Interviewer: A phenylalanine on a loop of PlyP35, from Listeria phage P35, offers both its ring and its backbone to a 68-residue minibinder.

The target sequence is: HMMENINIVIKDVGYFQDKPQFLNSKSVRQWKHGTKVKLTKHNSHWYTGVVKDGNKSVRGYIYHSMAKVTSKNSDGSVNATINAHAFCWDNKKLNGGDFINLKRGFKGITHPASDGFYPLYFASRKKTFYIPRYMFDIKG

The starting binder is: MSKKSYKKATSEERSDQLISLGLLYNAFKFAGNKKMANIAKKKMSDIRKVAKEKGDDETYKLAMKVLN

Folding the sequences together gives this model.
């Protein structure tokens, strides 16, 4: 039996949290790249904004590196575009090893993986890195 | 950076890893992958401990600001 090649493309998404923190918070939205949002600087790490949830308004927070500011408004808010990154590690335990940032649109070839960590070989590094399934789409 | 421990990393490397793990934690939690979310959380805690041990004030302050 031959190993099947799986063509992949990296996707990026932003997570809009109910608190300005990674831990002990909930994602109230998952935004795809290119989503246009109006945000206000909460602090040096988080932008904040309000979204509609049905008839209710919900305030959320997104880590600043997930949003690219495109313009400023006269009221001090900013227009931003979601631009999160994917990551792949040289190990499956996330144990302080090497990693590579992969931008949206990166195309690679991987193989089926039962443990959920898909190999990506980088010839420039002569090394295999591993990416979780949720960070890419299969193209076919 | 292969085999590099958090103890041997620079402050910038520790801070980058901390943020990367935080973003991954949110993604794993959103996807319902508790096992990987817990691994990411553990590694963020390890980075905070190493930052305190090594006197890495930048990474430690960052951790106090974004982890809670």
């Amino acid at each position: 039996h031959m190993m099947e090649n799986i063509n992949i493309v990296i996707k990026d998404v932003g997570y809009f949290q109910d608190k300005p923190q990674f831990l002990n918070s909930k994602s109230v939205r998952q935004w795809k790249h290119g989503t246009k949002v109006k945000l206000t600087k909460h602090n040096s790490h988080w932008y904040t904004g309000v979204v509609k949830d049905g008839n209710k308004s919900v305030r959320g927070y997104i880590y600043h590196s997930m949003a690219k500011v495109t313009s400023k408004n006269s009221d001090g808010s900013v227009n931003a575009t979601i631009n999160a990154h994917a990551f792949c590690w040289d190990n499956k335990k996330l144990n302080g090893g090497d990693f590579i940032n992969l931008k949206r649109g990166f195309k690679g070839i991987t193989h089926p993986a039962s443990d959920g960590f898909y190999p990506l070989y980088f010839a420039s590094r002569k090394k295999t890195f591993y990416i979780p399934r949720y960070m890419f789409d299969i193209k076919g | 950076m292969s085999k590099k421990s958090y103890k041997k990393a620079t402050s910038e490397e520790r801070s980058d890893q901390l943020i990367s793990l935080g973003l991954l934690y949110n993604a794993f939690k959103f996807a319902g992958n508790k096992k990987m979310a817990n691994i990411a959380k553990k590694k963020m805690s390890d980075i905070r401990k190493v930052a305190k041990e090594k006197g890495d004030d930048e990474t430690y302050k960052l951790a106090m600001k974004v982890l809670n």

How do they meet?

Designer: Every structure and binding outcome here is a computer prediction, not a measurement. That residue, target Phe22, meets the binder's first helix and its tail. The first helix also crosses target Tyr15, Phe87 and Trp89, while the second reaches the loop around target Leu94.

Interviewer: Each mutation goes into the incumbent, the best binder so far. How does leucine in place of Ile19 rank against it?

Designer: Below it, by prediction. Ile19, in the first helix, rests on target Tyr63, and the variant has no reliably modelled pose. Isoleucine's branching near the backbone may suit that spot.

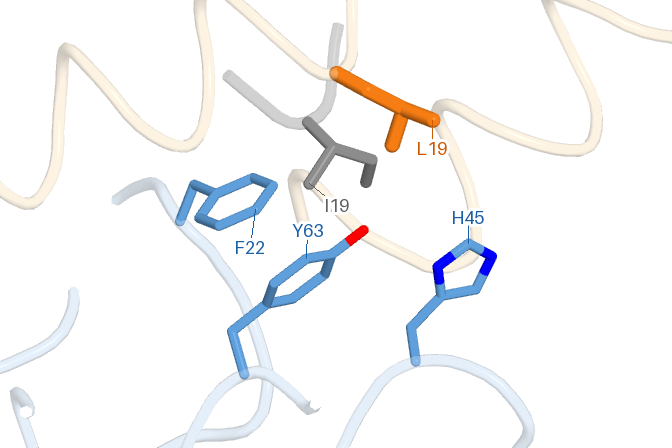
Leucine in place of Ile19, with the old side chain gray, the new one orange, and target Phe22, His45 and Tyr63 blue. In every panel, a dashed line is a polar contact in that particular model; the description keeps to bonds found in a majority of the models.

Interviewer: Does proline in place of Phe30 make a poorer binder?

Designer: No, an equivalent one is predicted. Phe30, late in the first helix, touches target Tyr15, Ser27 and Gln30. Proline keeps only Tyr15, so the ring seems dispensable.

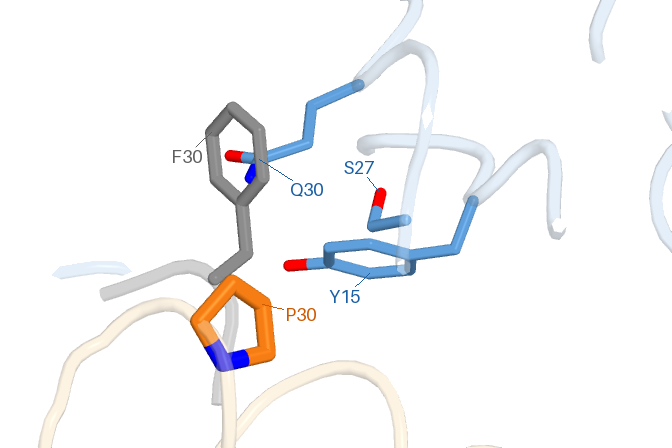
Proline in place of Phe30, beside target Tyr15, Ser27 and Gln30.

Interviewer: With isoleucine in place of Lys43, is binding increased, decreased or unchanged?

Designer: Unchanged, as computed. From the second helix, Lys43 lies against target Leu94 and hydrogen-bonds to target Asn95. Isoleucine retains just the Leu94 contact, suggesting that bond adds little.

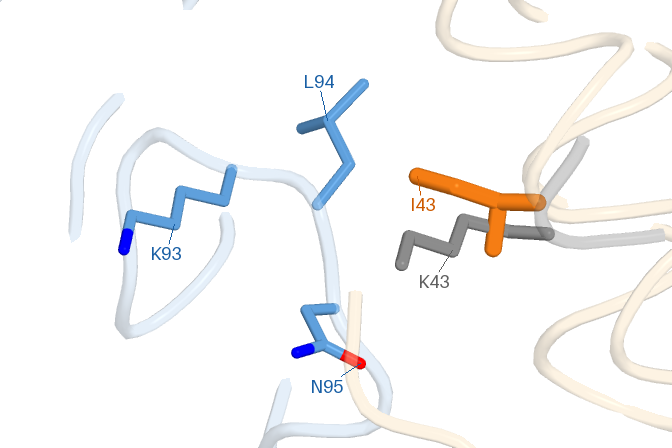
Isoleucine in place of Lys43, beside target Lys93, Leu94 and Asn95.

Interviewer: Where does serine in place of Tyr6 rank?

Designer: Level with the incumbent in predicted binding. This loop tyrosine only grazes target Asn95 and Gly96, and serine makes no lasting contact, so there is apparently little to lose.

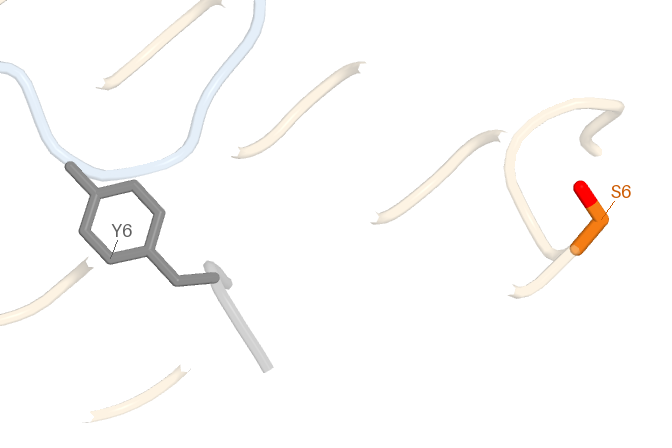
Serine in place of Tyr6, with the old binder laid onto the new pose and no target residue near enough to draw.

Interviewer: Is the variant with isoleucine in place of Val66 a poorer binder?

Designer: Yes, it is predicted to be. Val66, ending the third helix, touches target Phe22 and His45 and forms a backbone hydrogen bond with Phe22. The variant's pose is uncertain; its extra bulk may disturb that close fit.

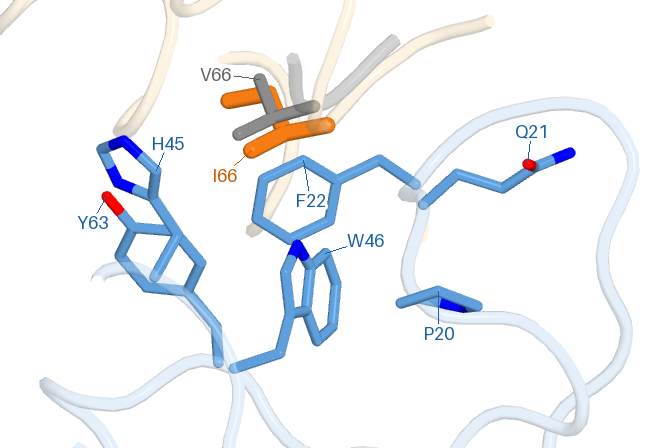
Isoleucine in place of Val66, near target Phe22, His45, Trp46 and Tyr63.

Interviewer: How would you classify the effect of aspartate in place of Phe30?

Designer: Modelled binding is unchanged. Aspartate still touches target Tyr15 and adds a hydrogen bond to target Gln30, though binder Leu67 loses its backbone bond to target Leu23. Position 30 seems to accept very different chemistry.

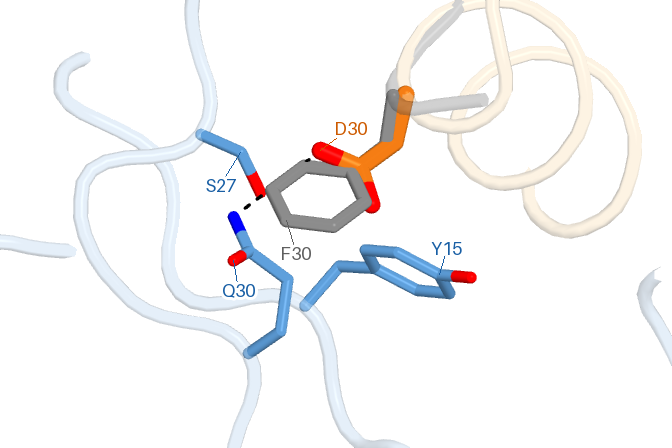
Aspartate in place of Phe30, beside target Tyr15, Ser27 and Gln30.

Interviewer: How does arginine in place of Lys43 rank?

Designer: Level, in the prediction. Arginine keeps the positive charge and trades the hydrogen bond to target Asn95 for one to the backbone of target Leu94. Binder Leu67 again loses its backbone bond. The starting design remains the incumbent.

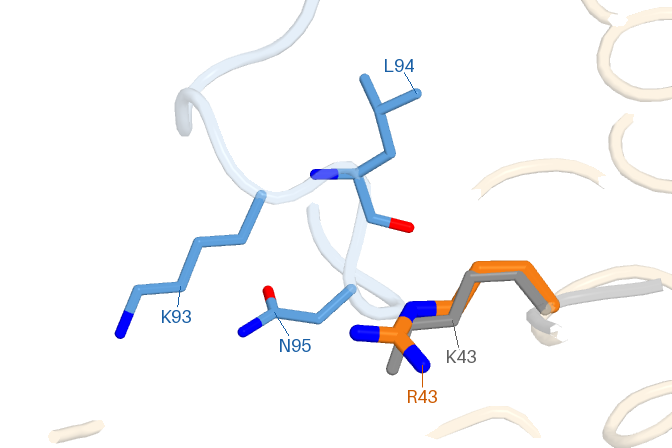
Arginine in place of Lys43, beside target Lys93, Leu94 and Asn95.

Interviewer: Do serine in place of Tyr6 and isoleucine in place of Gly22 together make a poorer binder?

Designer: Yes, by prediction, and no dependable pose emerges. Serine alone is neutral, which points to the isoleucine. Gly22, in the first helix, just brushes target Phe22, and a branched side chain probably lacks room there.

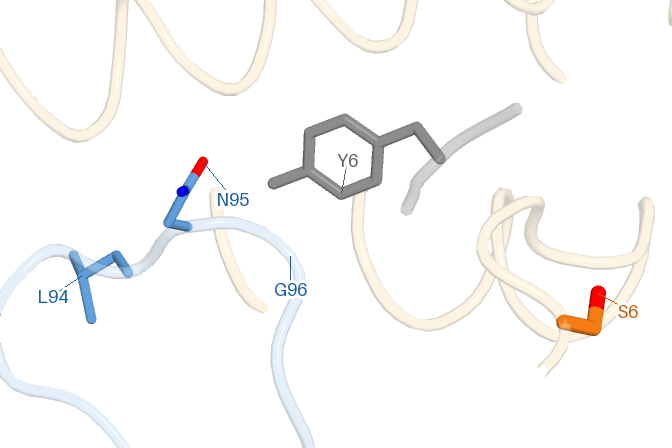
Serine in place of Tyr6, with the variant laid onto the earlier pose near target Leu94, Asn95 and Gly96.

Interviewer: Take phenylalanine in place of Tyr6 with glutamate in place of Lys65. Does binding rise, fall or hold?

Designer: Predicted binding rises, and both mutations enter the incumbent. Phe6 settles against target Gly96, which tyrosine only skims. In the third helix, Glu65 keeps lysine's contact with target His45 and adds a hydrogen bond, a natural pairing of carboxylate and imidazole. Either mutation, or both, could be responsible.

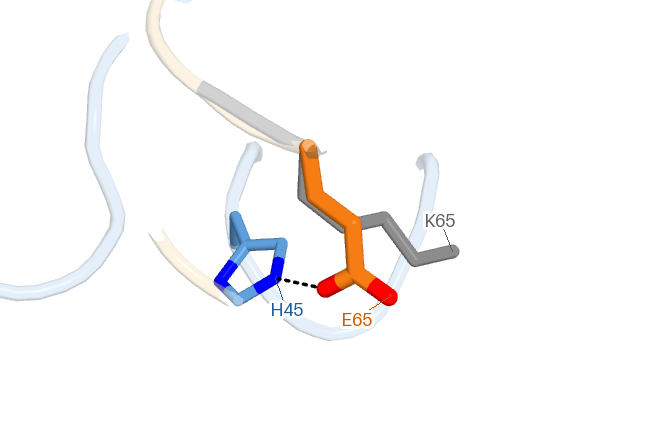
Glutamate in place of Lys65, beside target His45.

Interviewer: Where does valine in place of Leu67 stand against this incumbent?

Designer: Below it, as modelled. Leu67, in the tail, lies against target Phe22 and Leu23. Valine keeps the contact and backbone bond with Leu23 but loses Phe22, probably because it is too short.

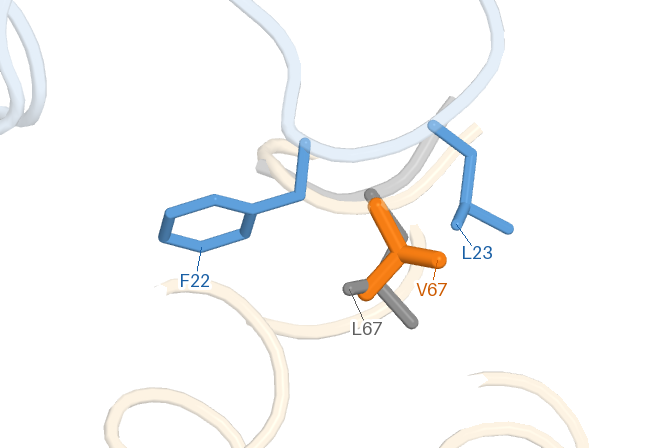
Valine in place of Leu67, beside target Phe22 and Leu23.

Interviewer: Does tyrosine in place of Gly22 give a poorer binder?

Designer: Yes, a far poorer one is predicted. Glycine sits lightly against target Phe22, while the variant cannot be placed with confidence. A large ring plausibly crowds the target's loop.

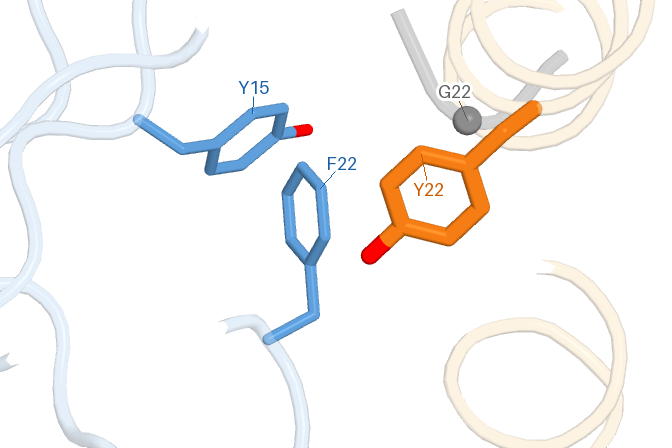
Tyrosine in place of Gly22, beside target Tyr15 and Phe22.

Interviewer: Classify the effect of glycine in place of Ala27.

Designer: Computed binding increases, so glycine is carried forward. Ala27, in the first helix, presses on target Tyr15, whereas glycine only brushes target Tyr15 and Tyr134. Binder Phe28 gains contact with target Phe117. Removing the methyl may let the helix settle differently, despite glycine's usual cost to helix stability.

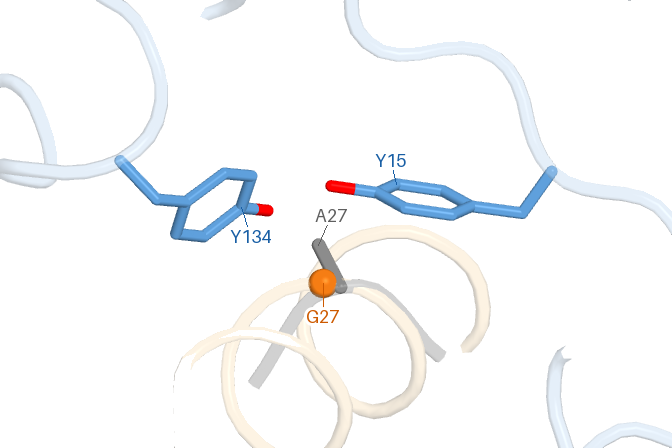
Glycine in place of Ala27, beside target Tyr15 and Tyr134.

Interviewer: How should leucine in place of Gly22 be ranked?

Designer: Far below the incumbent in predicted binding, with no trustworthy pose. Leucine favors helices, so its likely problem, shared with isoleucine and tyrosine, is bulk beside target Phe22.

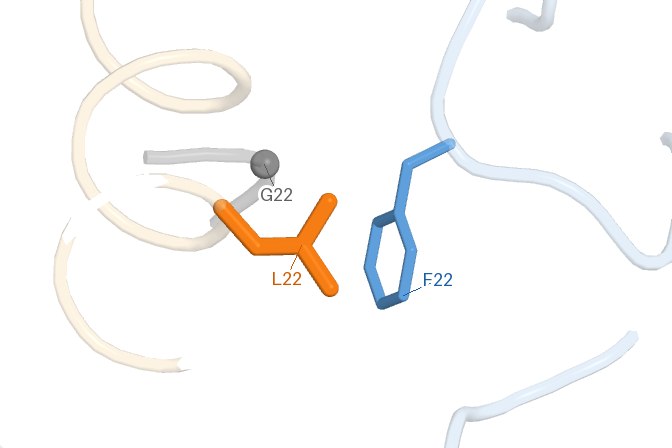
Leucine in place of Gly22, beside target Phe22.

Interviewer: Is the binder poorer with phenylalanine in place of Leu24?

Designer: No, it is modelled as equivalent, and leucine stays. From the first helix, Leu24 meets target Trp89, Leu94, Pro132 and Tyr134. The ring drops Tyr134 and adds target Phe87, Phe117 and Met135, but the wider contact brings no evident benefit.

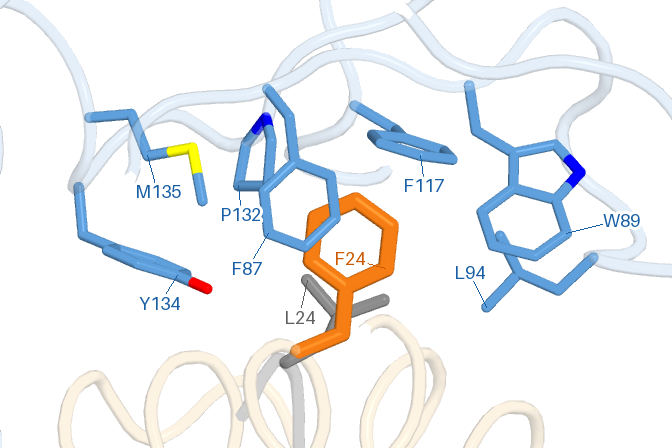
Phenylalanine in place of Leu24, among target Phe87, Trp89, Leu94, Phe117 and Met135.

Interviewer: What happens to binding with tryptophan in place of Phe28 and leucine in place of Val66?

Designer: It is predicted to decrease sharply. Trp28 keeps the first helix's contacts with target Phe117, Pro132 and Tyr134 and adds Leu94, while Leu66 additionally reaches target Trp46 and Tyr63. However, binder Ile19 loses target Phe22, and binder Leu67 loses its backbone bond. The larger side chains may displace their neighbors, though neither can be singled out.

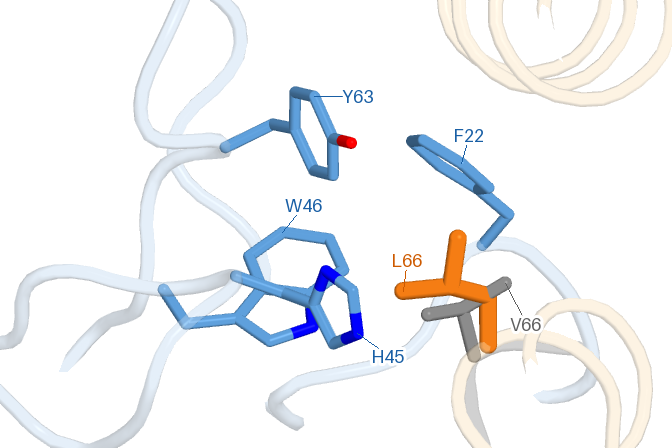
Leucine in place of Val66, near target Phe22, His45, Trp46 and Tyr63.

Interviewer: Where does leucine in place of Lys43 rank?

Designer: Far below the incumbent, as computed. Leucine touches target Leu94 and Asn95 without lysine's hydrogen bond, and binder Leu24 loses target Leu94. Yet isoleucine also lacks that bond and is neutral in the starting design, so the contacts don't readily explain so large a drop.

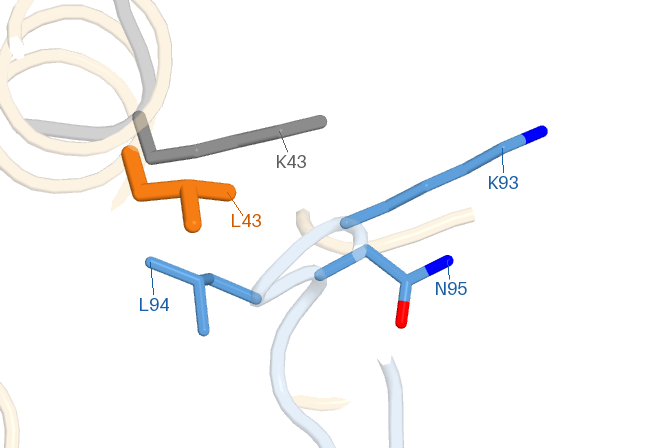
Leucine in place of Lys43, beside target Lys93, Leu94 and Asn95.

Interviewer: Do tryptophan in place of Tyr25 and aspartate in place of Asn68 make a poorer binder?

Designer: Yes, weaker binding is expected. Trp25, in the first helix, meets target Leu23 as tyrosine does. Terminal Asp68 loses asparagine's packing against target Gln21 and its backbone hydrogen bond to target Asn24. Binder Leu67 gains a backbone bond to target Phe22 but stops packing against that loop. The tail seems to loosen, through either mutation or both.

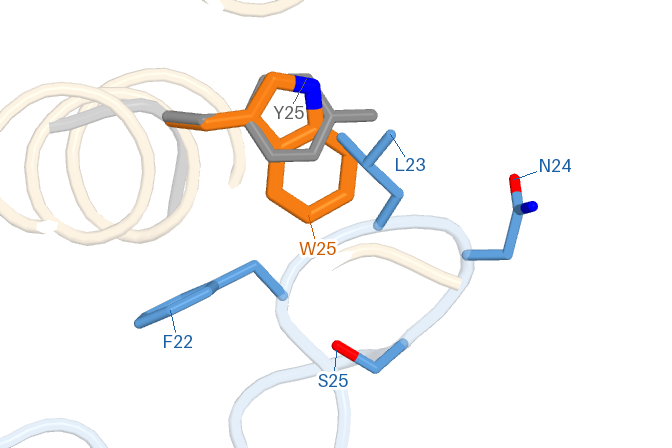
Tryptophan in place of Tyr25, near target Phe22, Leu23, Asn24 and Ser25.

Interviewer: With asparagine in place of Lys43, is binding increased, decreased or unchanged?

Designer: Increased, by prediction, making this the incumbent. Instead of bonding to target Asn95, asparagine hydrogen-bonds to the backbone of target Lys93 and Leu94. Binder Lys4 also gains a backbone bond with target Gly97, and binder Asp16 meets target Phe99. Arginine bonds to the Leu94 backbone without benefit, so the short amide's particular fit may be what matters.

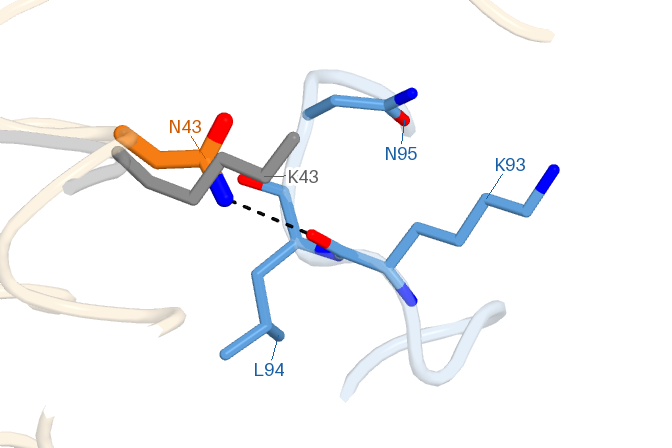
Asparagine in place of Lys43, beside target Lys93, Leu94 and Asn95.

Interviewer: How does phenylalanine in place of Leu24, with leucine in place of Asn68, rank?

Designer: Far below the incumbent in modelled binding. Phe24 keeps leucine's contacts and adds target Met135. Leu68 rests on target Leu23, giving up the backbone hydrogen bond that Asn68 now makes to target Gln21. Phe24 alone is neutral in an earlier incumbent, so suspicion falls on Leu68 or the combination.

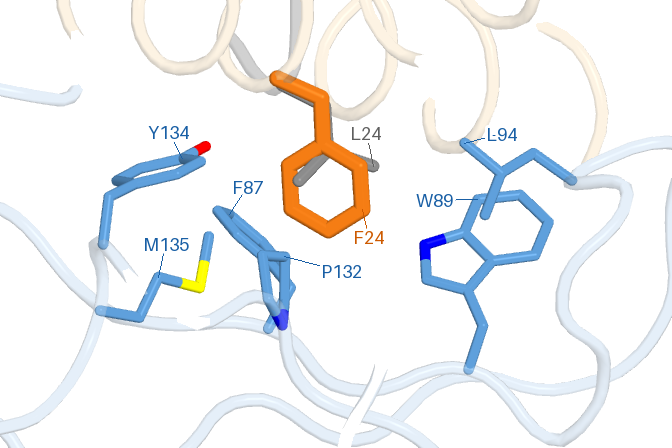
Phenylalanine in place of Leu24, among target Phe87, Trp89, Leu94, Pro132 and Met135.

Interviewer: Which design is best overall?

Designer: The one carrying Phe6, Gly27, Asn43 and Glu65. It is predicted to bind far better than the start, with a confidently modelled interface.

Its sequence is: MSKKSFKKATSEERSDQLISLGLLYNGFKFAGNKKMANIAKKNMSDIRKVAKEKGDDETYKLAMEVLN

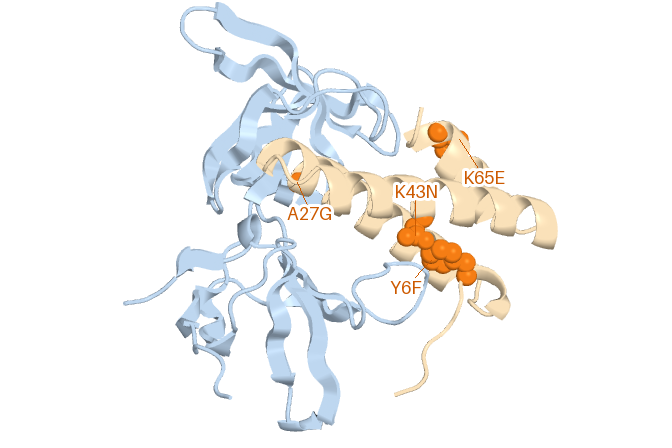
The final complex, with the target pale blue, the binder pale orange and side chains that differ from the start as orange spheres.

Interviewer: So what does this target want from a binder?

Designer: The predictions favor a hydrophobic first helix, with binder Ile19 and Leu23 against target Phe22, binder Leu24 against target Trp89, and binder Phe28 against target Phe117 and Tyr134. They favor glycine at binder positions 22 and 27, and a tail of Val66, Leu67 and Asn68 whose backbone bonds to the loop around target Phe22. At the edges, they prefer a short amide at 43 to meet the target's backbone, and Phe6 together with Glu65, while position 30 is permissive.

They argue against bulk at 22, leucine at 19 or 43, a larger residue at 66 and a shorter one at 67. Changing Asn68 also looks risky, although that rests on paired mutations. Predicted binding here seems to depend more on close fit than on bigger side chains.